Nanobody edits against a DUF1364 domain-containing protein

Target, a DUF1364 domain-containing protein: MKIVSKKLRDSARDQDCTLRLDGCRFSPEFTVLCHLPVGMKGVGLKSPDLFAVFGCDHCHAVIDGRAHGHYTEADLLRALAETQMIWVRMGLLKIQGVAA

Starting nanobody: QVQLVESGGGSVQAGGSLRLSCAASGSVSSIEMVGWFRQAPGKEREGVAALDRDEGQPYYANSVKGRFTVSLDNAKNTVYLQMNSLKPEDTALYYCAARLRRKSPSETNRRYNYWGQGTQVTVSA

Computed backbone of the complex, before any changes:
């Protein structure tokens, strides 16, 4: 099952970076939806848009391996949790049995 | 609408401590977030810490976790950055900045629009 959503990708616009790695902008003007490096069968496939976080240009480059920087799986998990809660508040992620 | 004035910068030896203050005036009830940023010569500005005023939730860059603490005195409309175990790498011009609450549900711009003039922190080896 693919999860590709323009609304999720656009939702990162002007949002705070959730990664907050060293060198993070903390400022929202560079934020995009950053897919997490989760394992997928088939080389070249991106993670579903659901497994993504709001990340500034610096933090995005670090988790993609394009820039030097340290992060842990705990950093990624925290950023994912924060991003998903923001999606719930935006109404972009809805859970059956939970009031919006 | 909001003015921010930083104070508390100075020179210290490595391992020392400083406490920065950010006094807010004007439409202070409109402030959602106060953030601390820093810029060293030749580097881009980076975030250090931020505080959500309504929930009291602090956020820190990884390099300062456990060393820096952000806090708020609502009575004085002042946000503090307590900096402990300072390192030469912490040398920078430190700014405080404020982000206002959304004016409407449709507003998407969440930039920090109000900035102080900065206070210098110098940490010698």
């Amino acid at each position: 099952m693919k999860i590709v959503s323009k609304k999720l990708r656009d939702s990162a616009r002007d949002q705070d970076c959730t990664l907050r790695l060293d060198g993070c902008r903390f400022s929202p003007e560079f934020t995009v939806l950053c897919h997490l490096p989760v394992g997928m069968k088939g080389v070249g496939l991106k993670s579903p848009d659901l497994f993504a976080v709001f990340g500034c240009d610096h933090c995005h480059a670090v988790i993609d391996g394009r820039a030097h920087g340290h992060y842990t799986e705990a950093d990624l998990l925290r950023a994912l949790a924060e991003t998903q809660m923001i999606w719930v508040r935006m109404g972009l992620l809805k859970i059956q049995g939970v009031a919006a | 609408q909001v003015q921010l004035v930083e104070s508390g910068g100075g020179s210290v030896q490595a391992g020392g401590s400083l406490r920065l203050s950010c006094a807010a005036s004007g439409s202070v009830s409109s402030i959602e977030m106060v953030g601390w940023f820093r810029q060293a010569p030749g580097k881009e500005r980076e975030g250090v810490a931020a505080l959500d005023r309504d929930e009291g939730q602090p956020y820190y860059a990884n390099s300062v976790k456990g060393r820096f603490t952000v806090s708020l005195d609502n009575a004085k409309n002042t946000v503090y950055l307590q900096m402990n175990s300072l390192k030469p790498e912490d040398t920078a011009l430190y700014y405080c900045a404020a982000r206002l609450r959304r004016k409407s549900p449709s507003e998407t711009n969440r930039r920090y629009n109000y900035w102080g003039q900065g206070t210098q922190v110098t940490v010698s080896a």

The site is mostly loop, covering target Arg13 to Asp16 and Arg20 to Ser27, with helical Pro28, Glu29, Asp75 and Arg78 alongside. The binder's framework and CDR2 meet the stretch from Arg20 to Phe26, while CDR3 reaches Asp14, Asp16, Pro28 and Glu29. Numbering is sequential along each chain and follows no antibody scheme.

All structures and binding outcomes here are computer predictions, and none is a measurement. Each candidate is made from and compared with the reference, the best design so far, beginning with the starting nanobody. Edits are always to the binder.

1. Q: What happens when CDR3 takes Arg102 to Gly, Arg110 to Lys, Arg111 to Lys and Tyr112 to Ile? A: The candidate is predicted to bind much more weakly, and the reference stays. Beforehand, Arg110 rests on target Asp14, Arg111 lies against Pro28 and Glu29, Tyr112 grazes Phe26, and Arg102 has no lasting partner. Lysine keeps the charge but lacks arginine's broad, flat tip. The candidate has no reliable placement, so no single edit can be blamed.

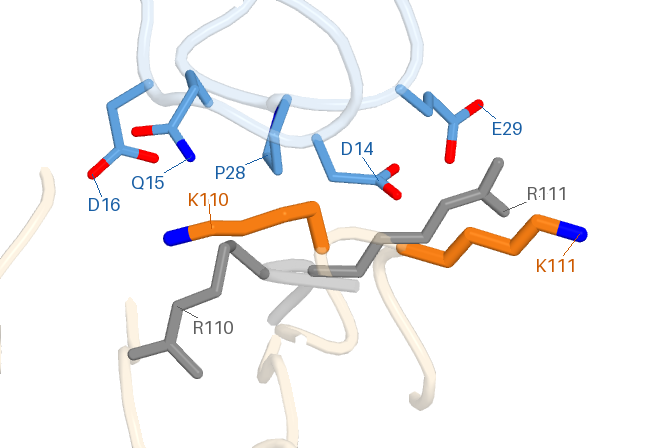
Arg110 to Lys and Arg111 to Lys near target Asp14, Asp16, Pro28 and Glu29, with old side chains gray, new ones orange and target residues blue. These views use one predicted model apiece and draw its polar contacts as dashes; the text goes by what most predictions agree on, which may be fewer bonds.

2. Q: How does CDR3 fare with Asn109 to Leu and Arg110 to Thr? A: The pair is expected to hurt binding and is dropped. Asn109 brushes target Asp14, and Arg110 packs against it. The edits remove a hydrogen-bonding amide and a positive charge beside an acid, which may matter, though the new contacts are too uncertain to read.

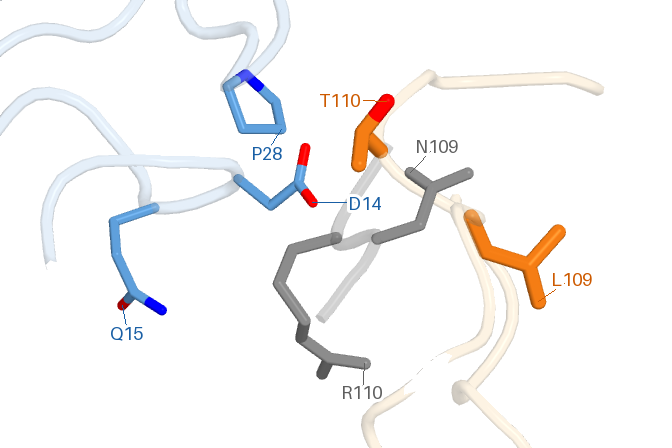
Arg110 to Thr and Asn109 to Leu near target Asp14, Gln15 and Pro28.

3. Q: What follows from Arg99 to Asn, Thr108 to Ile, Arg111 to Ser and Tyr112 to His, all in CDR3? A: These edits are predicted to destabilize the complex greatly, and none is kept. Asparagine cannot reproduce Arg99's salt bridge with target Asp16, and serine has little of Arg111's reach toward Pro28 and Glu29. Thr108 and Tyr112 make only glancing contacts to begin with. The loss of both arginines is a plausible cause, but there is no dependable arrangement to check.

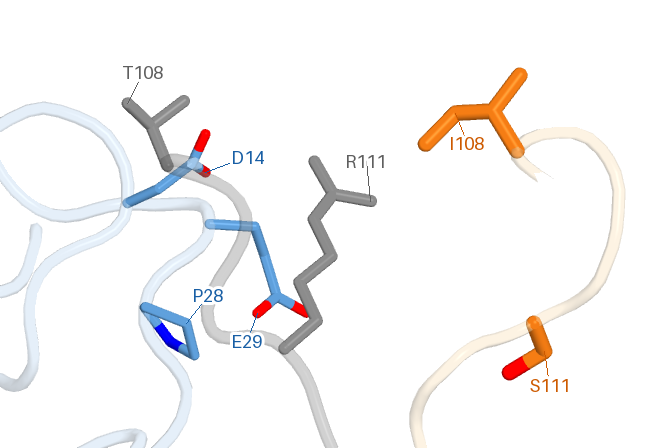
Thr108 to Ile and Arg111 to Ser near target Asp14, Pro28 and Glu29, with the candidate laid onto the reference's pose.

4. Q: What about Arg102 to Pro with Arg110 to Lys? A: Weaker binding is predicted, so the reference stands. Arg102 has no regular target contact, but proline could restrict the shape of CDR3. Lysine keeps Arg110's charge, yet might sit differently against target Asp14. The model cannot place this candidate with confidence, leaving both explanations open.

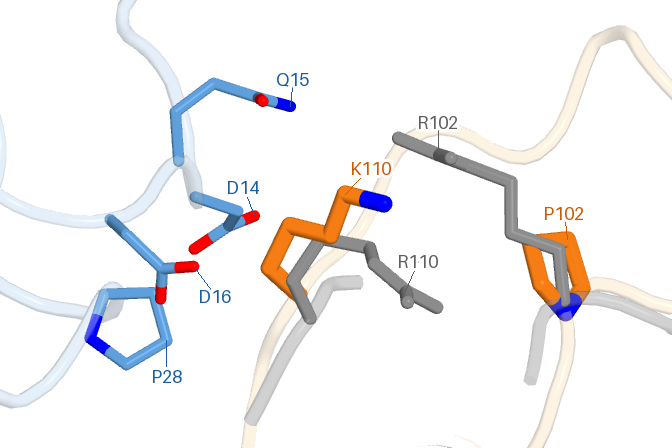
Arg110 to Lys and Arg102 to Pro, shown with target Asp14, Gln15, Asp16 and Pro28.

5. Q: What is the effect of Asn109 to Glu and Arg111 to Met? A: They are expected to hurt badly and are discarded. Glutamate adds negative charge where Asn109 skims target Asp14, and methionine removes the positive charge beside Glu29. Both changes seem poorly suited to an acidic surface, although no trustworthy fit emerges to confirm this.

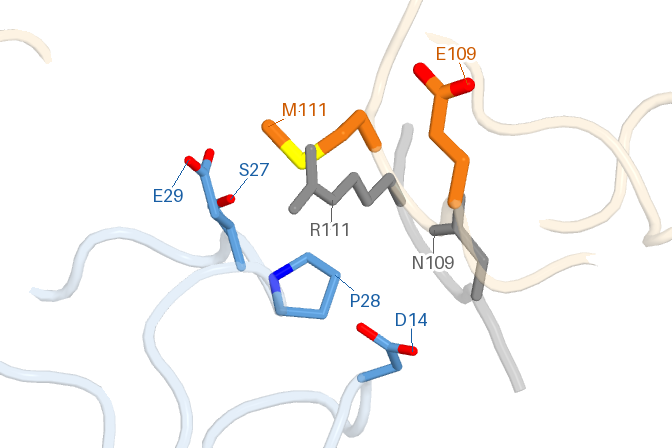
Arg111 to Met and Asn109 to Glu near target Asp14, Ser27, Pro28 and Glu29.

6. Q: What does Thr108 to Ala do in CDR3? A: This candidate is predicted to bind much more tightly and becomes the reference. Threonine only grazes target Arg13 and Asp14, whereas alanine settles against Asp14. Neighboring binder Asn109 gains a backbone-to-backbone hydrogen bond with Asp14 and now lies against Pro28, which Arg111 leaves. Removing the branched side chain probably lets the two main chains approach. As the only edit, it earns the credit.

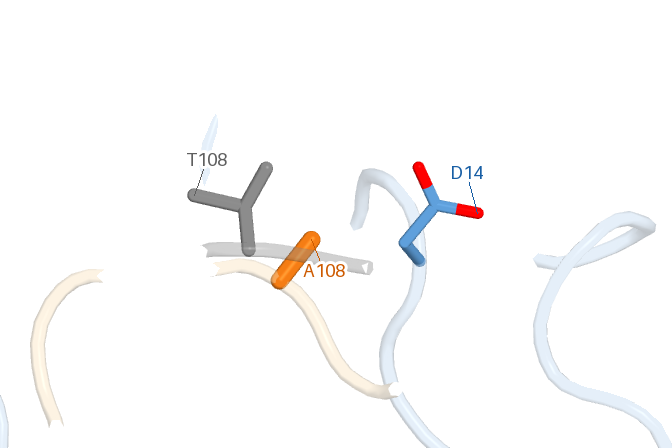
Thr108 to Ala beside target Asp14.

7. Q: How do Arg53 to Leu and Gly56 to Ser in CDR2 combine with Ala108 to Thr and Arg111 to Val? A: A large destabilization of the complex is predicted, and the Ala108 reference remains. Neither CDR2 position engages the target before or after. With threonine back, binder Asn109 loses its backbone bond to target Asp14 and its contact with Pro28, reversing the previous gain. Short, uncharged Val111 also only skims Glu29, where arginine packs, so both CDR3 edits may contribute.

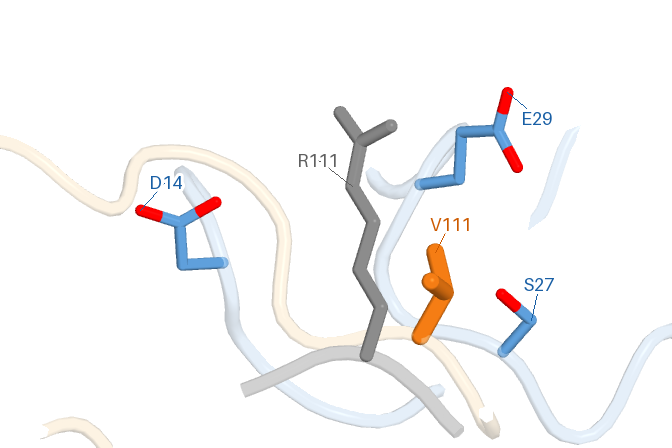
Arg111 to Val near target Asp14, Ser27 and Glu29.

8. Q: What comes of Ala108 to Tyr and Asn109 to Arg? A: The candidate is expected to bind far more weakly and is set aside. In the reference, Ala108 fits against target Asp14 while Asn109 bonds to that residue's backbone and rests on Pro28. A tyrosine ring could obstruct this close approach. With no reliable placement, however, its effect cannot be separated from the arginine's.

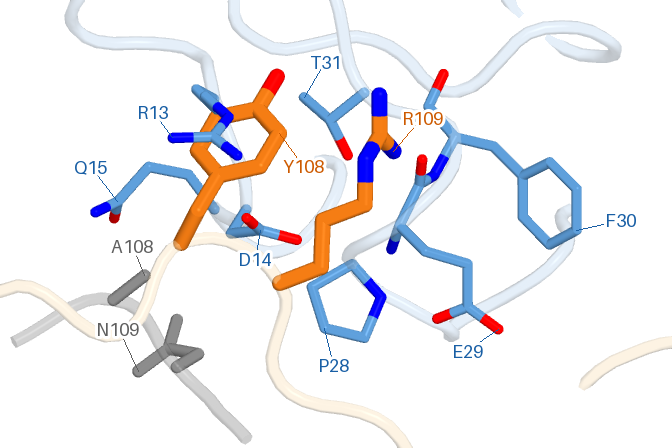
Asn109 to Arg and Ala108 to Tyr near target Arg13 to Gln15 and Pro28 to Thr31, with the candidate laid onto the reference's pose.

9. Q: How does CDR3 respond to Ser104 to Asn and Ala108 to Gly? A: The edits are expected to help, and both pass into the new reference. Position 104 makes no lasting target contact either way, and glycine touches target Asp14 less than alanine does. These contacts do not explain the gain. Glycine's flexibility may help binder Asn109, which in this design also hydrogen-bonds to Asp16, but neither edit is tested alone.

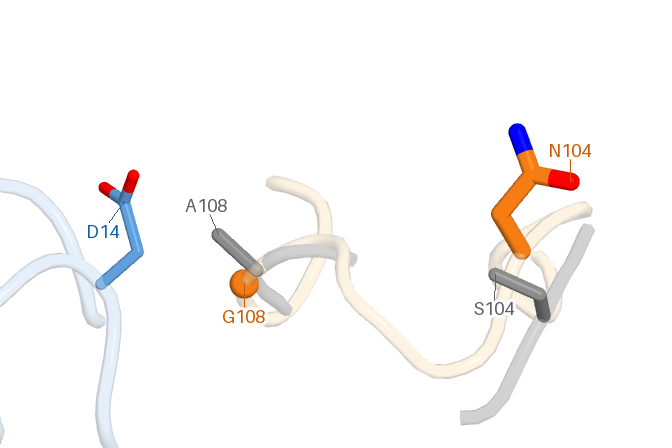
Ala108 to Gly and Ser104 to Asn, shown with target Asp14.

10. Q: What results from Arg53 to Leu, Asn109 to Arg, Arg110 to Leu and Arg111 to Lys? A: The set is predicted to stabilize the complex, and all four edits carry forward. Arg109 keeps the backbone bond with target Asp14 and the contact with Pro28. It gives up asparagine's other hydrogen bonds, to Asp14 and Asp16, but packs against Asp14. Lys111 still lies on Glu29, position 110 still only brushes Pro28, and position 53 has no steady partner. A long, positive side chain at 109 plausibly suits this acidic patch, though the credit belongs to the group.

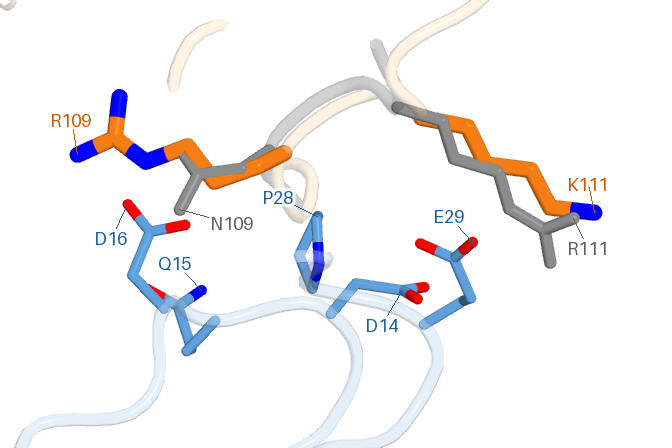
Asn109 to Arg and Arg111 to Lys near target Asp14, Gln15, Asp16, Pro28 and Glu29.

11. Q: What happens with Tyr59 to Trp in CDR2, plus Gly108 to Ala, Arg109 to Leu and Leu110 to Ile? A: Binding is predicted to be much weaker, and the reference holds. Tryptophan enlarges the ring that rests on target Arg20, while leucine removes Arg109's charge beside Asp14. Alanine at 108 is accommodated in candidate 6, which makes it a less likely cause. The uncertain placement prevents a firmer answer.

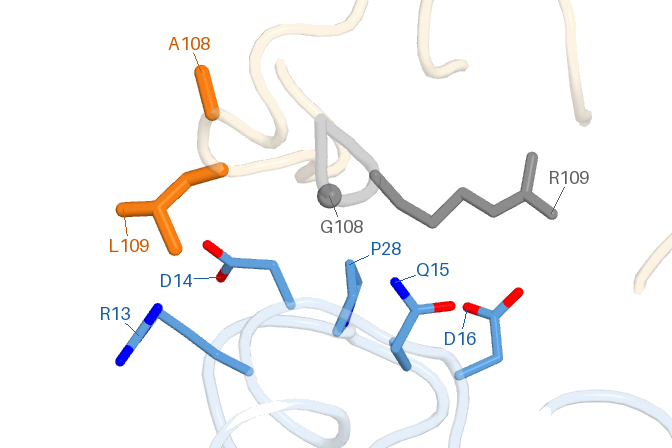
Arg109 to Leu and Gly108 to Ala near target Arg13 to Asp16 and Pro28, with the candidate laid onto the reference's pose.

12. Q: How do Lys111 to Ile and Tyr112 to Asp fare? A: They are expected to hurt considerably and are not kept. In the reference, Lys111 meets target Glu29 and the Tyr112 ring lies against Ser27 and Pro28. The edits remove a positive charge and an aromatic surface while adding an acid near Glu29. That mismatch is a likely explanation, though the model finds no convincing fit.

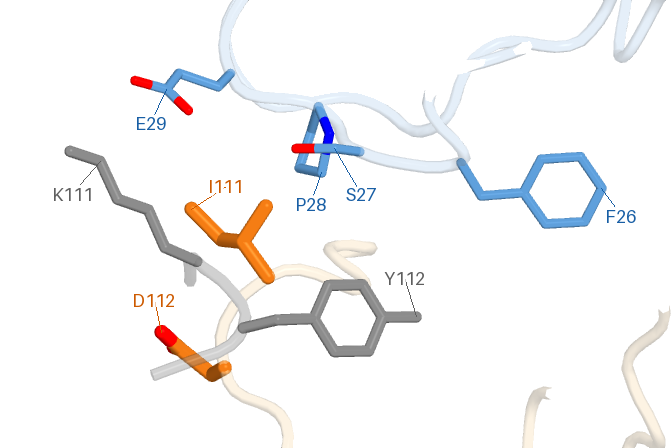
Lys111 to Ile and Tyr112 to Asp near target Phe26, Ser27, Pro28 and Glu29.

13. Q: What is the effect of Gly108 to His and Tyr112 to Glu? A: The pair is predicted to destabilize the complex sharply, leaving the reference in place. Histidine packs against target Arg13 and Asp14 and hydrogen-bonds to Asp14, but binder Arg109 loses its backbone bond there. Glu112 only grazes Phe26, giving up tyrosine's contacts with Ser27 and Pro28. The new contacts apparently cannot make up for the losses.

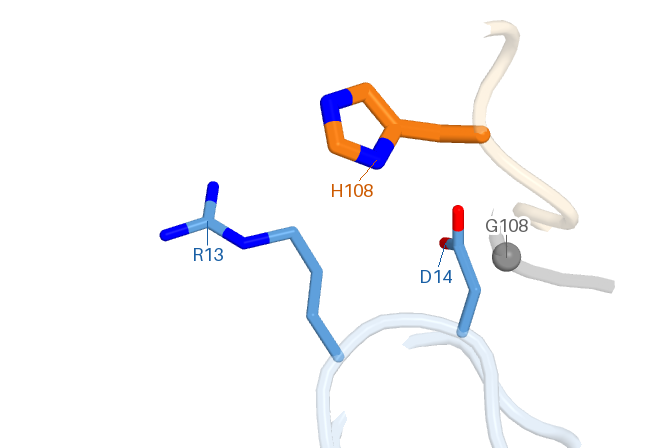
Gly108 to His beside target Arg13 and Asp14, with the reference binder laid onto the new pose.

14. Q: What follows from Glu55 to Arg in CDR2, with Gly108 to Thr, Arg109 to Asn and Asn113 to Ser? A: Far weaker binding is predicted, and the edits are dropped. Position 55, previously without a partner, now puts a positive charge near target Arg89. Thr108 just skims Asp14. Asn109 has a hydrogen bond to Asp14, but the pairing of the two backbones and arginine's packing are gone. Binder Tyr112 also leaves Pro28, while position 113 stays uninvolved. Repulsion and a displaced CDR3 may both contribute.

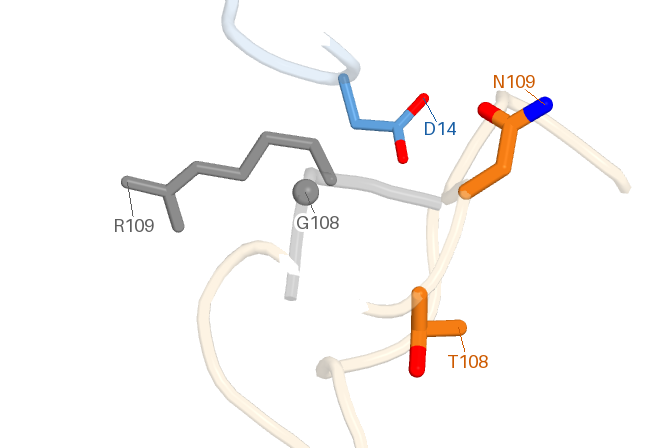
Arg109 to Asn and Gly108 to Thr beside target Asp14, with the reference binder laid onto the new pose.

15. Q: What do Tyr59 to Phe and Gly108 to Arg do? A: This candidate is expected to bind much more weakly, so the reference is unchanged. Phe59 keeps tyrosine's contact with target Arg20. Arg108 forms a salt bridge with Asp14 but also presses against like-charged Arg13. Meanwhile, binder Arg109 loses its backbone bond and Tyr112 comes off Pro28. As with histidine, bulk at 108 seems to cost more than its contacts return.

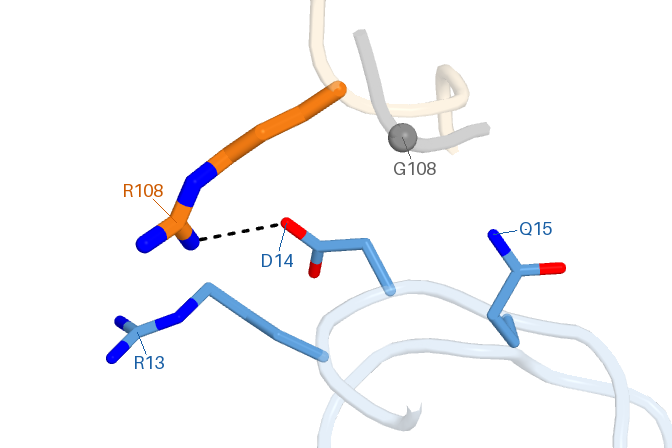
Gly108 to Arg beside target Arg13, Asp14 and Gln15.

16. Q: What comes of Ala50 to Met in CDR2 and Arg99 to Leu in CDR3? A: The edits are predicted to destabilize the complex severely, and neither is kept. Met50 retains alanine's contact with target Phe26 and reaches Asp16, while Leu99 trades the Asp16 salt bridge for packing on Pro28. Binder Arg102 gains a salt bridge with Asp14, but it and Arg109 now lie near positive Arg13. In the framework, Glu44 loses its salt bridge to target Arg25 and Glu46 its hold on Gly23, suggesting that the whole binder shifts.

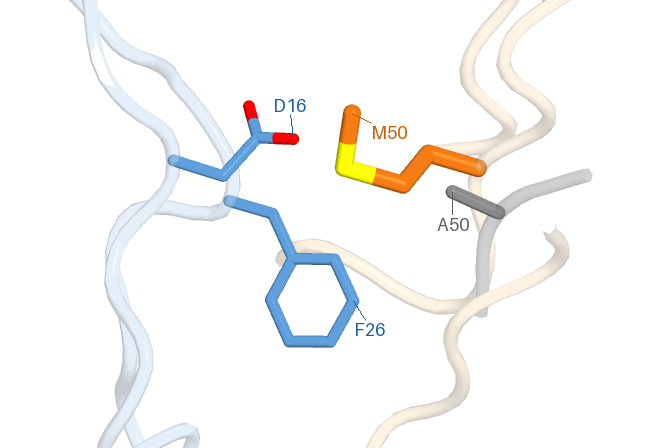
Ala50 to Met beside target Asp16 and Phe26.

The best design overall is candidate 10, predicted to bind much more tightly than the starting nanobody. It carries Arg53 to Leu, Ser104 to Asn, Thr108 to Gly, Asn109 to Arg, Arg110 to Leu and Arg111 to Lys.

Final sequence: QVQLVESGGGSVQAGGSLRLSCAASGSVSSIEMVGWFRQAPGKEREGVAALDLDEGQPYYANSVKGRFTVSLDNAKNTVYLQMNSLKPEDTALYYCAARLRRKNPSEGRLKYNYWGQGTQVTVSA

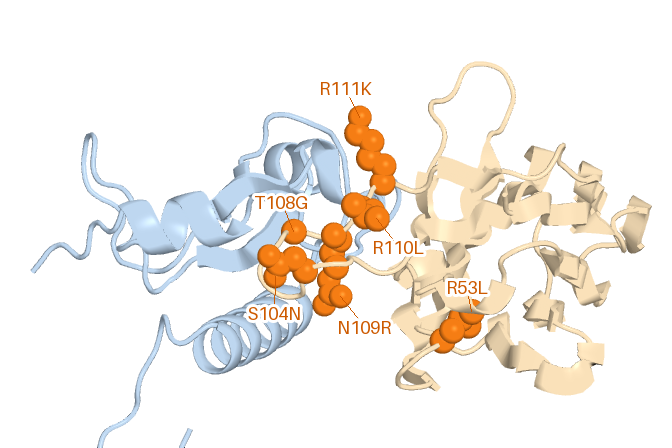
The whole final complex, with the target pale blue, the binder pale orange and side chains that differ from the start as orange spheres.

For this target, the predictions favor keeping the starting framework and CDR2 contacts. Binder Phe37, Ala50 and Ala61 surround target Phe26, Tyr59 rests on Arg20, and Glu44 pairs with Arg25. Binder Glu46, Gly47, Asn62 and Ser63 add hydrogen bonds along the same loop. Most of these positions are never edited, so their best side chains remain untested.

In CDR3, the clearest preference is for glycine or alanine at 108, apparently allowing the backbone of 109 to pair with target Asp14. The predictions also favor Arg99 opposite Asp16, arginine or asparagine at 109, a long positive side chain at 111 beside Glu29, and tyrosine at 112 against Ser27 and Pro28, although this evidence comes from combined edits. They argue against branched or bulky residues at 108, acids at 109 or 112, and added positive charge near target Arg13 or Arg89. A new side-chain contact is expected to be a poor trade when it displaces the backbone bond to Asp14.